User: Which surface does this nanobody cover on its target, a TlpA family protein disulfide reductase from the Parcubacteria group?

Target: MRRESTITLIIFGVILLAGAWYTWYVTTLKYTEAPAVSPAVNALTVAEGERSFTDLSGNQLSLTSHAGKVLIVNSWASWSPDSTRELKTLALLAQKYANKGVFVIAINRAEPGIVAKRFLDTIGIAEDVQLVLDPSDHYYRSIGGYTMPETVFYGVSGEITHQQHGALSLEQMVAYTESALLVAP

Starting nanobody: QVQLVESGGGLVQAGGSLKVSCAASGRTSDIEAIAWFRQAPGKEREFVSGILSGILEVYADSVKGRFTISRDNTKNTVSLQMDSLKPEDTAVYYCAAAEKVTNKYYKPEKYDYWGQGTQVTVSS

Modelled complex:
Amino acid sequence: MRRESTITLIIFGVILLAGAWYTWYVTTLKYTEAPAVSPAVNALTVAEGERSFTDLSGNQLSLTSHAGKVLIVNSWASWSPDSTRELKTLALLAQKYANKGVFVIAINRAEPGIVAKRFLDTIGIAEDVQLVLDPSDHYYRSIGGYTMPETVFYGVSGEITHQQHGALSLEQMVAYTESALLVAP
Amino acid sequence: QVQLVESGGGLVQAGGSLKVSCAASGRTSDIEAIAWFRQAPGKEREFVSGILSGILEVYADSVKGRFTISRDNTKNTVSLQMDSLKPEDTAVYYCAAAEKVTNKYYKPEKYDYWGQGTQVTVSS
Repeated sequence: MRRESTITLIIFGVILLAGAWYTWYVTTLKYTEAPAVSPAVNALTVAEGERSFTDLSGNQLSLTSHAGKVLIVNSWASWSPDSTRELKTLALLAQKYANKGVFVIAINRAEPGIVAKRFLDTIGIAEDVQLVLDPSDHYYRSIGGYTMPETVFYGVSGEITHQQHGALSLEQMVAYTESALLVAP
Repeated sequence: QVQLVESGGGLVQAGGSLKVSCAASGRTSDIEAIAWFRQAPGKEREFVSGILSGILEVYADSVKGRFTISRDNTKNTVSLQMDSLKPEDTAVYYCAAAEKVTNKYYKPEKYDYWGQGTQVTVSS
């Protein structure tokens, strides 16, 4: 068999292998790319549950399942050692991303509204973070929380891109926020 | 500049249902909050329901469980489904929009754009 005939057979073999890998790619990876209801959309719906949230004025609040924005949800309580630093850091994050497709929520874990308000007034965060009361503690339980604080980062399709157990620095919060902004729906 | 137009008001018997809609046009991408307020004769304008940042649905205590707010992004429309209506719900209903979300979202002065209002009357 001459060298030119051997080279021709090798080239043909490579084409067949490329075709086989392409077929495998289409059948395997396309299934993983197929448009399906994102588990993250369902995660937001499950985490929210019934309309159990309130604000300090007594209005009822609930999360929607179709945000279209990066959502950052922090679970806090006045008795947690890290709450002051964490909430101030969240306020800085919210200012940095104001009107940039990011929404920041601080959920109080089952404290009376007057306790939560007194703590927030003491540390001085007021306008930059949406303040939510969860009297039933439903959200924290739904995310499987076991530390304080807990912070969940949701991408634009509502999928959880990161859940942090314990405190975050501003630099870490920015990094997880930027990562969540990069996740395509 | 954002324009808001309400529709769907009318007369309904107590216990009945009514749906009001708010169509937004103009630079709607600048809007971060859309809310419904109402004003009964001789009373101040009060918050009813809103959508904050496209993420939080909010209801005044007086309407929780009876009213449902929804948004159709393809039509730039926010609707308020009002069930189990009471005579106390009689008011002019206003759609309002704001470029910024605040914790004081229930205050009328936080809203930059207003519709002309639609009358809802609930007879006993």

Reply: It covers several strands and neighbouring loops. CDR2 pairs with the target backbone from Gln60 to Thr64 and rests against target Phe103, while CDR3 reaches target Asp55, Ser57 and the region around Gln130. Numbering runs sequentially along each chain, without an antibody scheme. All structures and binding changes here are computed predictions, unconfirmed by measurement.

User: Each step modifies the template, the best binder so far. What does aspartate in place of Asn103 do?

Reply: Asn103 hydrogen-bonds to target Gln130 and the backbone of target Val129 and Leu131. With aspartate, predicted binding is far weaker, and no reliable pose emerges. A likely reason is that aspartate cannot donate hydrogen bonds as the amide does.

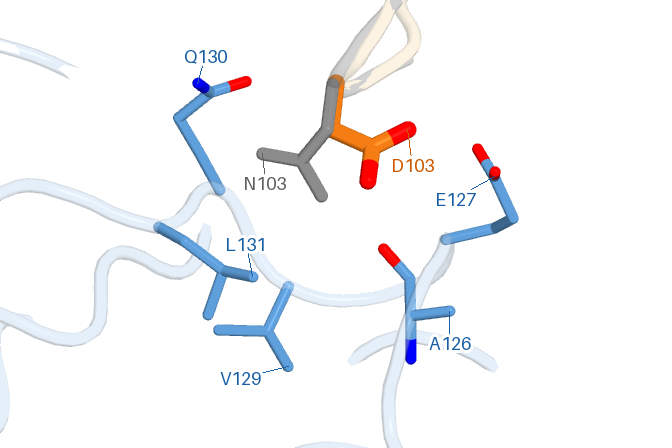
Aspartate (orange) in place of Asn103 (gray), overlaid on the template pose, with target residues including Glu127 and Val129 in blue. Here and below, any dashes link polar atoms that lie close in one sampled model; some don't hold up in repeat predictions, and the text doesn't count them.

User: And lysine in place of Asn103?

Reply: The same amide contacts are at stake. This variant also underperforms badly in silico, with no dependable placement. Lysine can donate hydrogen bonds, but is probably too long for these.

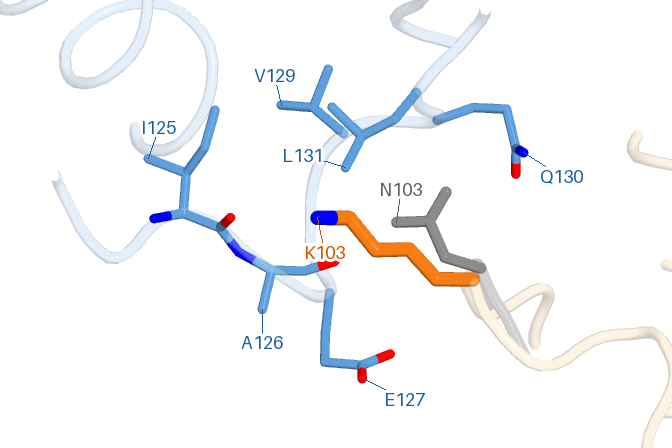
Lysine in place of Asn103, overlaid on the template pose near target Glu127 and Val129.

User: What about histidine in place of Leu52?

Reply: Leu52, in CDR2, only grazes target Phe103 and Gln130. Histidine is far inferior by the score, and its pose is uncertain. Such light contacts do not explain the loss.

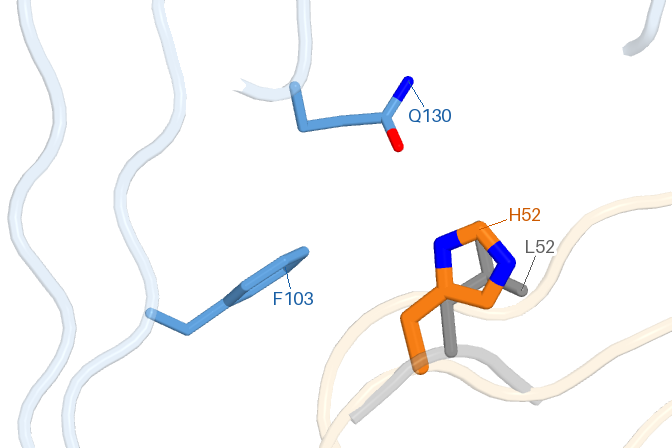
Histidine in place of Leu52, near target Phe103 and Gln130.

User: How does lysine in place of Tyr106 fare?

Reply: This CDR3 tyrosine lies against target Ser57 and hydrogen-bonds to it. Predicted binding becomes much weaker, without a convincing complex. A flexible, charged chain presumably cannot stand in for the ring and its hydroxyl.

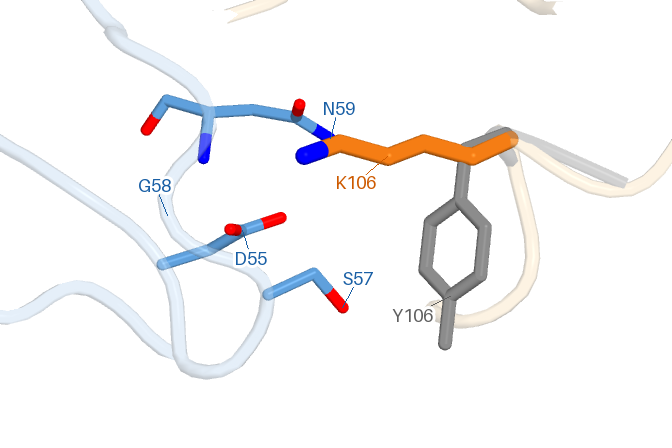
Lysine in place of Tyr106, overlaid on the template pose near target Ser57.

User: And histidine in place of Tyr59?

Reply: Tyr59, in CDR2, touches and hydrogen-bonds to target Arg51, and pairs backbones with target Gln60. Histidine outperforms it in silico and joins the template. It keeps only the backbone bond, while binder Phe47 gains contact with target Asn59. The Arg51 contact seems dispensable, though the source of the gain is unclear.

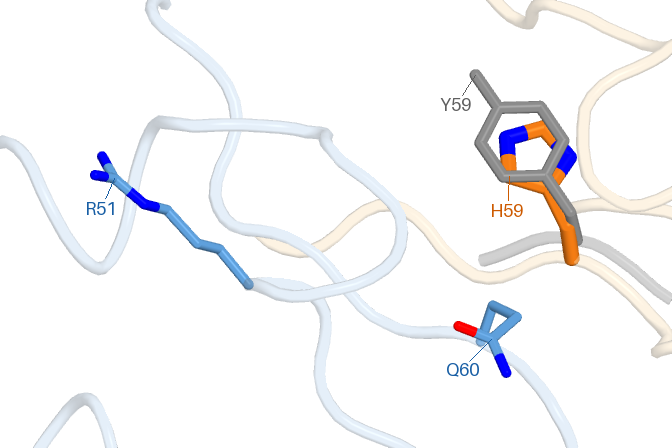
Histidine in place of Tyr59, with target Arg51 and Gln60.

User: What happens with serine in place of Thr102?

Reply: Thr102, in CDR3, leans on target Glu127 and bonds through its backbone to target Gln130. Predicted binding is weaker. Serine hydrogen-bonds to Glu127 instead, which may not repay the lost packing and backbone bond.

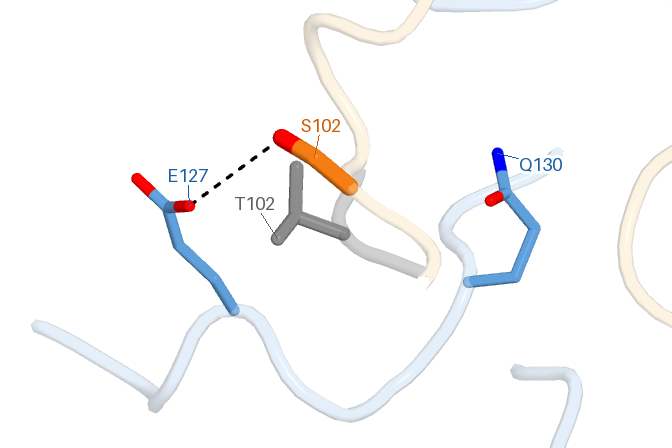
Serine in place of Thr102, beside target Glu127 and Gln130.

User: And leucine in place of Ser53?

Reply: Ser53 sits against target Lys69 and Phe103, its backbone bonding to the lysine. By the score, leucine is far inferior, and the binder has no trustworthy pose. The space may be too tight for it.

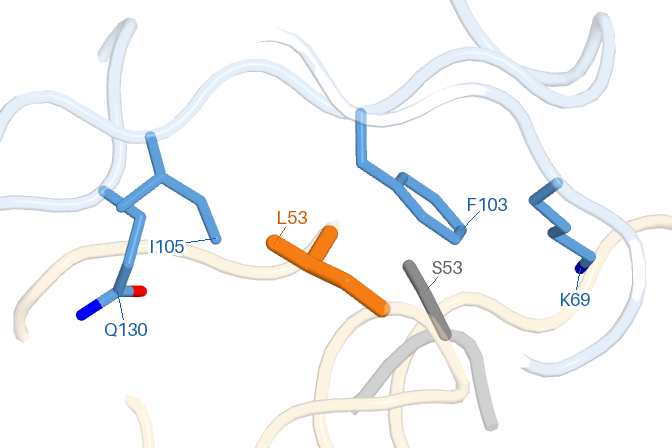
Leucine in place of Ser53, near target Lys69 and Phe103.

User: What does tryptophan in place of Asn103 do?

Reply: In this template, Asn103 bonds to the backbone of target Glu127 and Val129 and touches target Gln130. Tryptophan gives far weaker predicted binding and no credible pose. Its bulk probably prevents a close approach to that backbone.

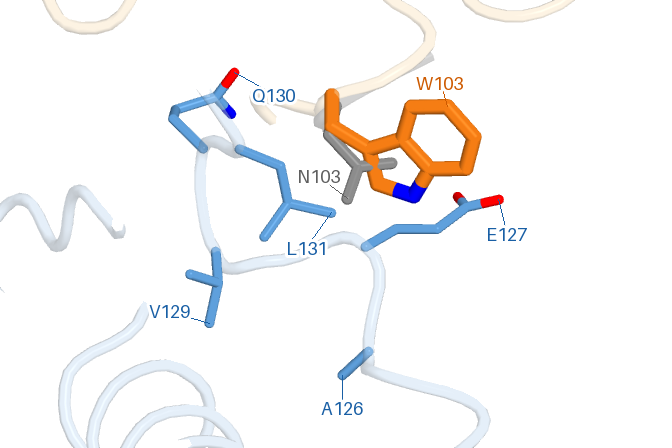
Tryptophan in place of Asn103, overlaid on the template pose near target Glu127 and Gln130.

User: Suppose a step combines isoleucine in place of Leu56 with phenylalanine in place of Tyr105?

Reply: Leu56 contacts target Leu61, Phe103 and Gln130, while Tyr105 hydrogen-bonds to target Asp55 and Asn59. The pair underperforms severely in silico and cannot be placed reliably. Altered branching, the missing hydroxyl or both could be responsible.

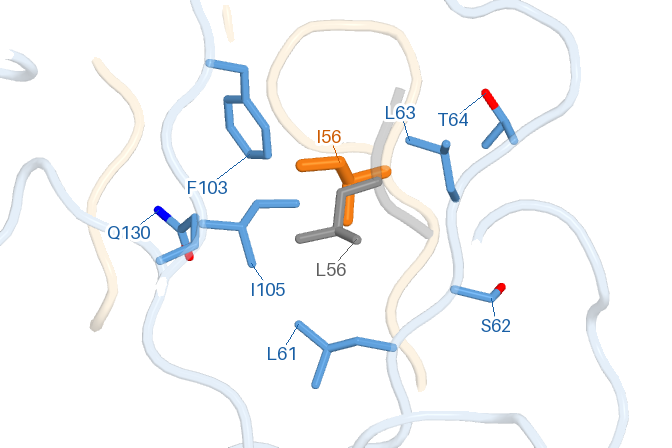
Isoleucine in place of Leu56, overlaid on the template pose near target Leu61 and Phe103.

User: How about tyrosine in place of Lys104?

Reply: Lys104, in CDR3, rests on target Glu127. The substitution is inferior by the score. Tyrosine still touches that glutamate, but may miss the attraction a positive charge provides.

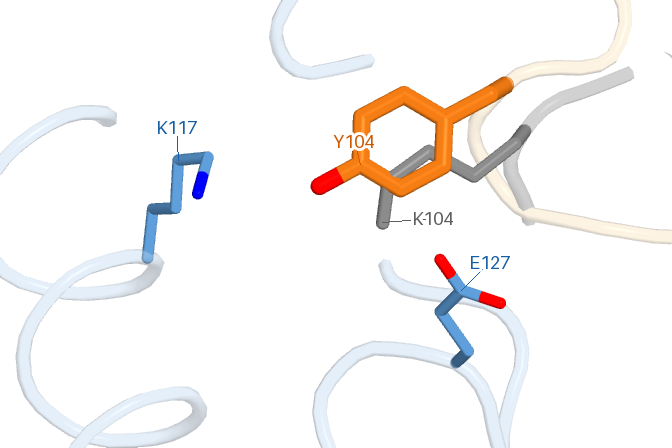
Tyrosine in place of Lys104, with target Lys117 and Glu127.

User: And aspartate in place of Glu57, with leucine in place of Lys100?

Reply: Glu57 pairs backbones with target Ser62 and touches target Thr64; Lys100 forms a salt bridge with target Asp128. Predicted binding is much weaker. Aspartate keeps the glutamate's contacts, whereas leucine merely brushes target Ala98 and Asn99. The lost salt bridge is a plausible cause, but neither substitution is tested alone.

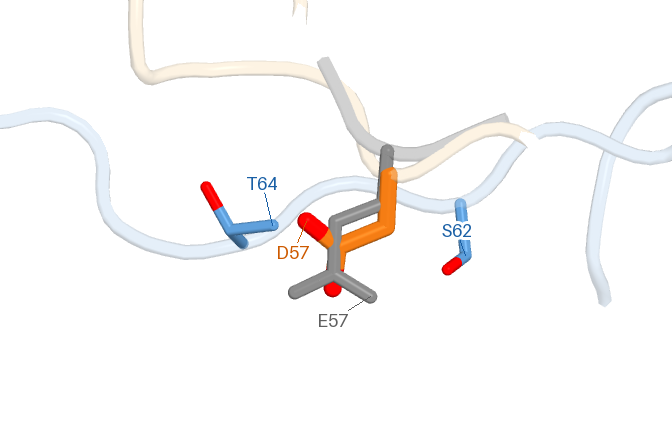
Aspartate in place of Glu57, beside target Ser62 and Thr64.

User: What about valine in place of Ile55, with arginine in place of Glu57?

Reply: Ile55 touches target Leu63, Ala67 and Phe103 and pairs backbones with target Thr64; Glu57 still lies along target Ser62 and Thr64. This combination is superior by the score and becomes the template. The backbone pairing persists, and valine meets target Leu71 and Phe103. Arginine makes the same contacts as glutamate, so the contacts offer no clear explanation.

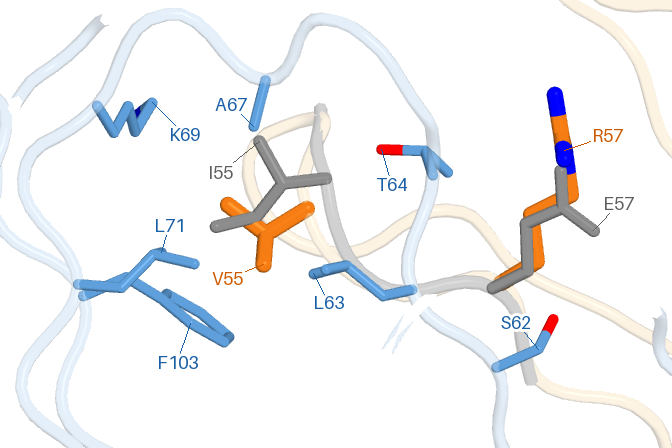
Valine in place of Ile55 and arginine in place of Glu57, with target Ser62, Thr64, Leu71 and Phe103.

User: And alanine in place of Val58?

Reply: Val58, in CDR2, presses against target Asn59 and Leu61. Predicted binding is stronger, so alanine is carried forward. It hardly reaches the target, but binder Leu56 regains a contact with target Ile105. A smaller side chain may let the strand settle better.

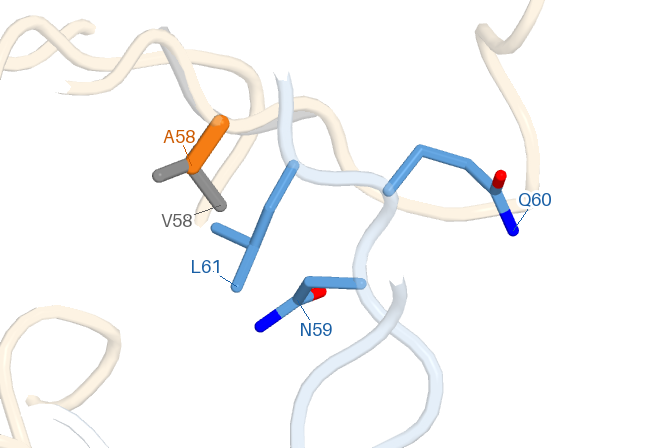
Alanine in place of Val58, near target Asn59, Gln60 and Leu61.

User: What follows from phenylalanine in place of Ala58, with tryptophan in place of Tyr105?

Reply: Ala58 skims target Gln60 and Leu61, and Tyr105 bonds to target Asp55 and Asn59. In silico, the variant underperforms by a wide margin and lacks a reliable pose. Either larger side chain could crowd the interface, and the tyrosine hydroxyl is gone too.

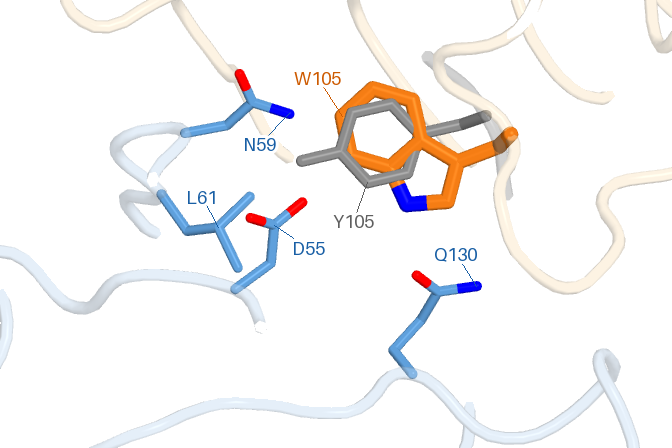
Tryptophan in place of Tyr105, overlaid on the template pose near target Asp55 and Asn59.

User: And lysine in place of Arg57, with isoleucine in place of His59?

Reply: These positions pair with the backbone of target Ser62 and Gln60, respectively. Predicted binding is about the same, and the template stays. Both backbone bonds survive and isoleucine adds packing against Gln60, suggesting that the main chain does much of the work here.

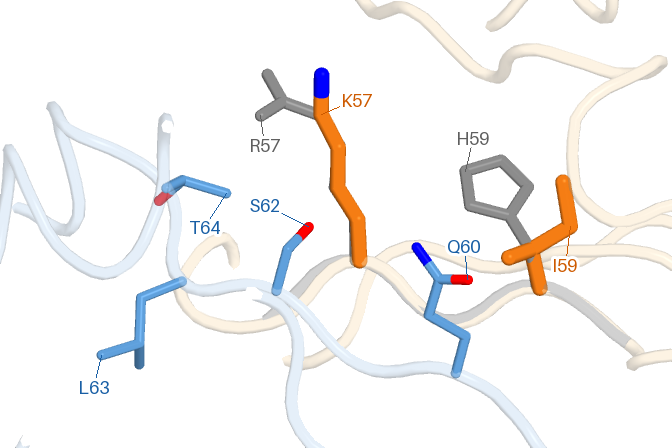
Lysine in place of Arg57 and isoleucine in place of His59, along target Gln60, Ser62 and Thr64.

User: How about aspartate in place of Ser53, with tyrosine in place of Lys104?

Reply: Ser53 touches target Lys69 and Phe103, and Lys104 touches target Glu127. The result is inferior by the score. Aspartate forms a salt bridge with target Lys69, but binder Glu32 loses its own, so there may be no net benefit. Tyrosine bonds to target Lys117; since it underperforms alone on an earlier template, it may contribute to this loss.

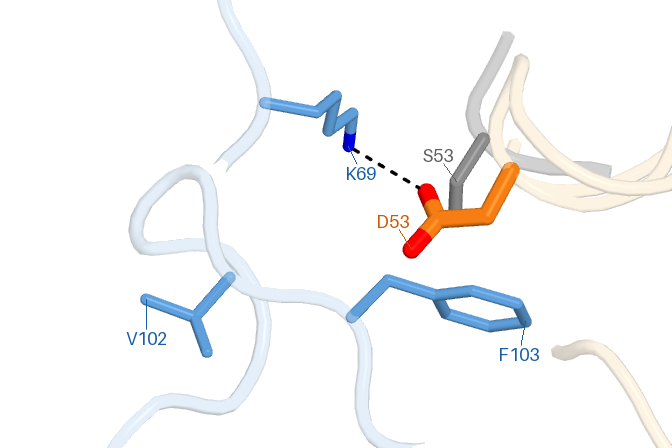
Aspartate in place of Ser53, beside target Lys69 and Phe103.

User: And serine in place of both Asn103 and Tyr106?

Reply: Asn103 now bonds to the backbone of target Ala126, Glu127 and Val129, while Tyr106 holds target Ser57. Predicted binding is weaker. Binder Ser103 retains only the Glu127 contacts, and binder Ser106 scarcely reaches the target. Both seem too short, though their effects cannot be separated.

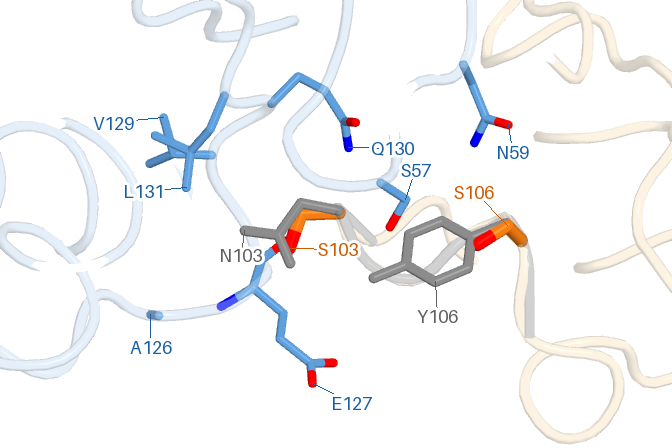
Serine in place of both Asn103 and Tyr106, with target Ser57, Glu127 and Val129.

User: What does isoleucine in place of Val55 do?

Reply: Val55 pairs backbones with target Thr64 and contacts target Lys69, Leu71 and Phe103. The two are roughly level by the score, so valine stays. Isoleucine keeps most contacts, exchanging target Leu71 for Leu63. This hints that the earlier paired gain owes more to binder Arg57, although the template has since changed.

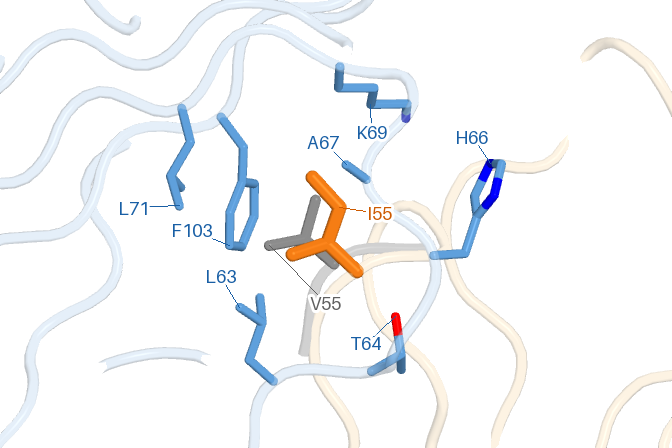
Isoleucine in place of Val55, among target Leu63, Thr64, Leu71 and Phe103.

User: Which design is best overall?

Reply: The one carrying valine in place of Ile55, arginine in place of Glu57, alanine in place of Val58 and histidine in place of Tyr59, all in CDR2. Its predicted binding is far stronger than the starting nanobody's, and its interface is modelled with confidence.

Final nanobody: QVQLVESGGGLVQAGGSLKVSCAASGRTSDIEAIAWFRQAPGKEREFVSGILSGVLRAHADSVKGRFTISRDNTKNTVSLQMDSLKPEDTAVYYCAAAEKVTNKYYKPEKYDYWGQGTQVTVSS

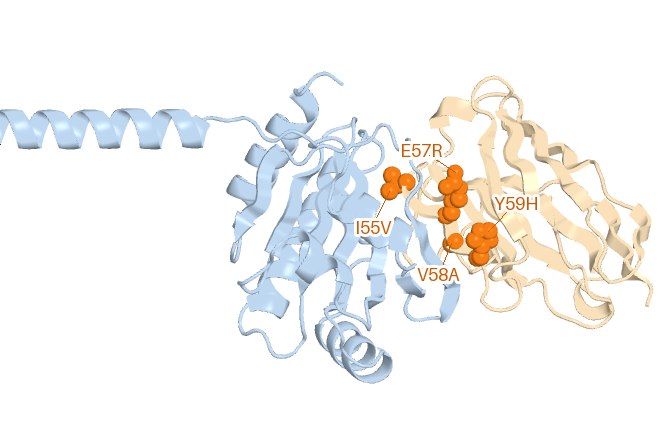
The final complex, with the target pale blue, the binder pale orange and side chains that differ from the start as orange spheres.

User: So what does this target want from a binder?

Reply: The predictions favor backbone pairing from binder positions 55, 57 and 59 to target Thr64, Ser62 and Gln60. Along that binder strand they favor valine or isoleucine at 55 and leucine at 56 against the hydrophobic patch around target Phe103, probably a positive residue at 57, a small one at 58, and histidine over tyrosine at 59.

In CDR3, they favor Asn103, whose compact amide meets the target backbone, and tyrosines at 105 and 106 to hydrogen-bond with target Asp55, Asn59 and Ser57. Binder Lys100, Thr102 and Lys104 appear to suit the acidic target pair Glu127 and Asp128.

They argue against charge or bulk at binder position 103, histidine at 52, leucine at 53 and lysine at 106. Large rings at 58 and replacements for Tyr105 also look unfavorable, though that evidence comes only from paired substitutions.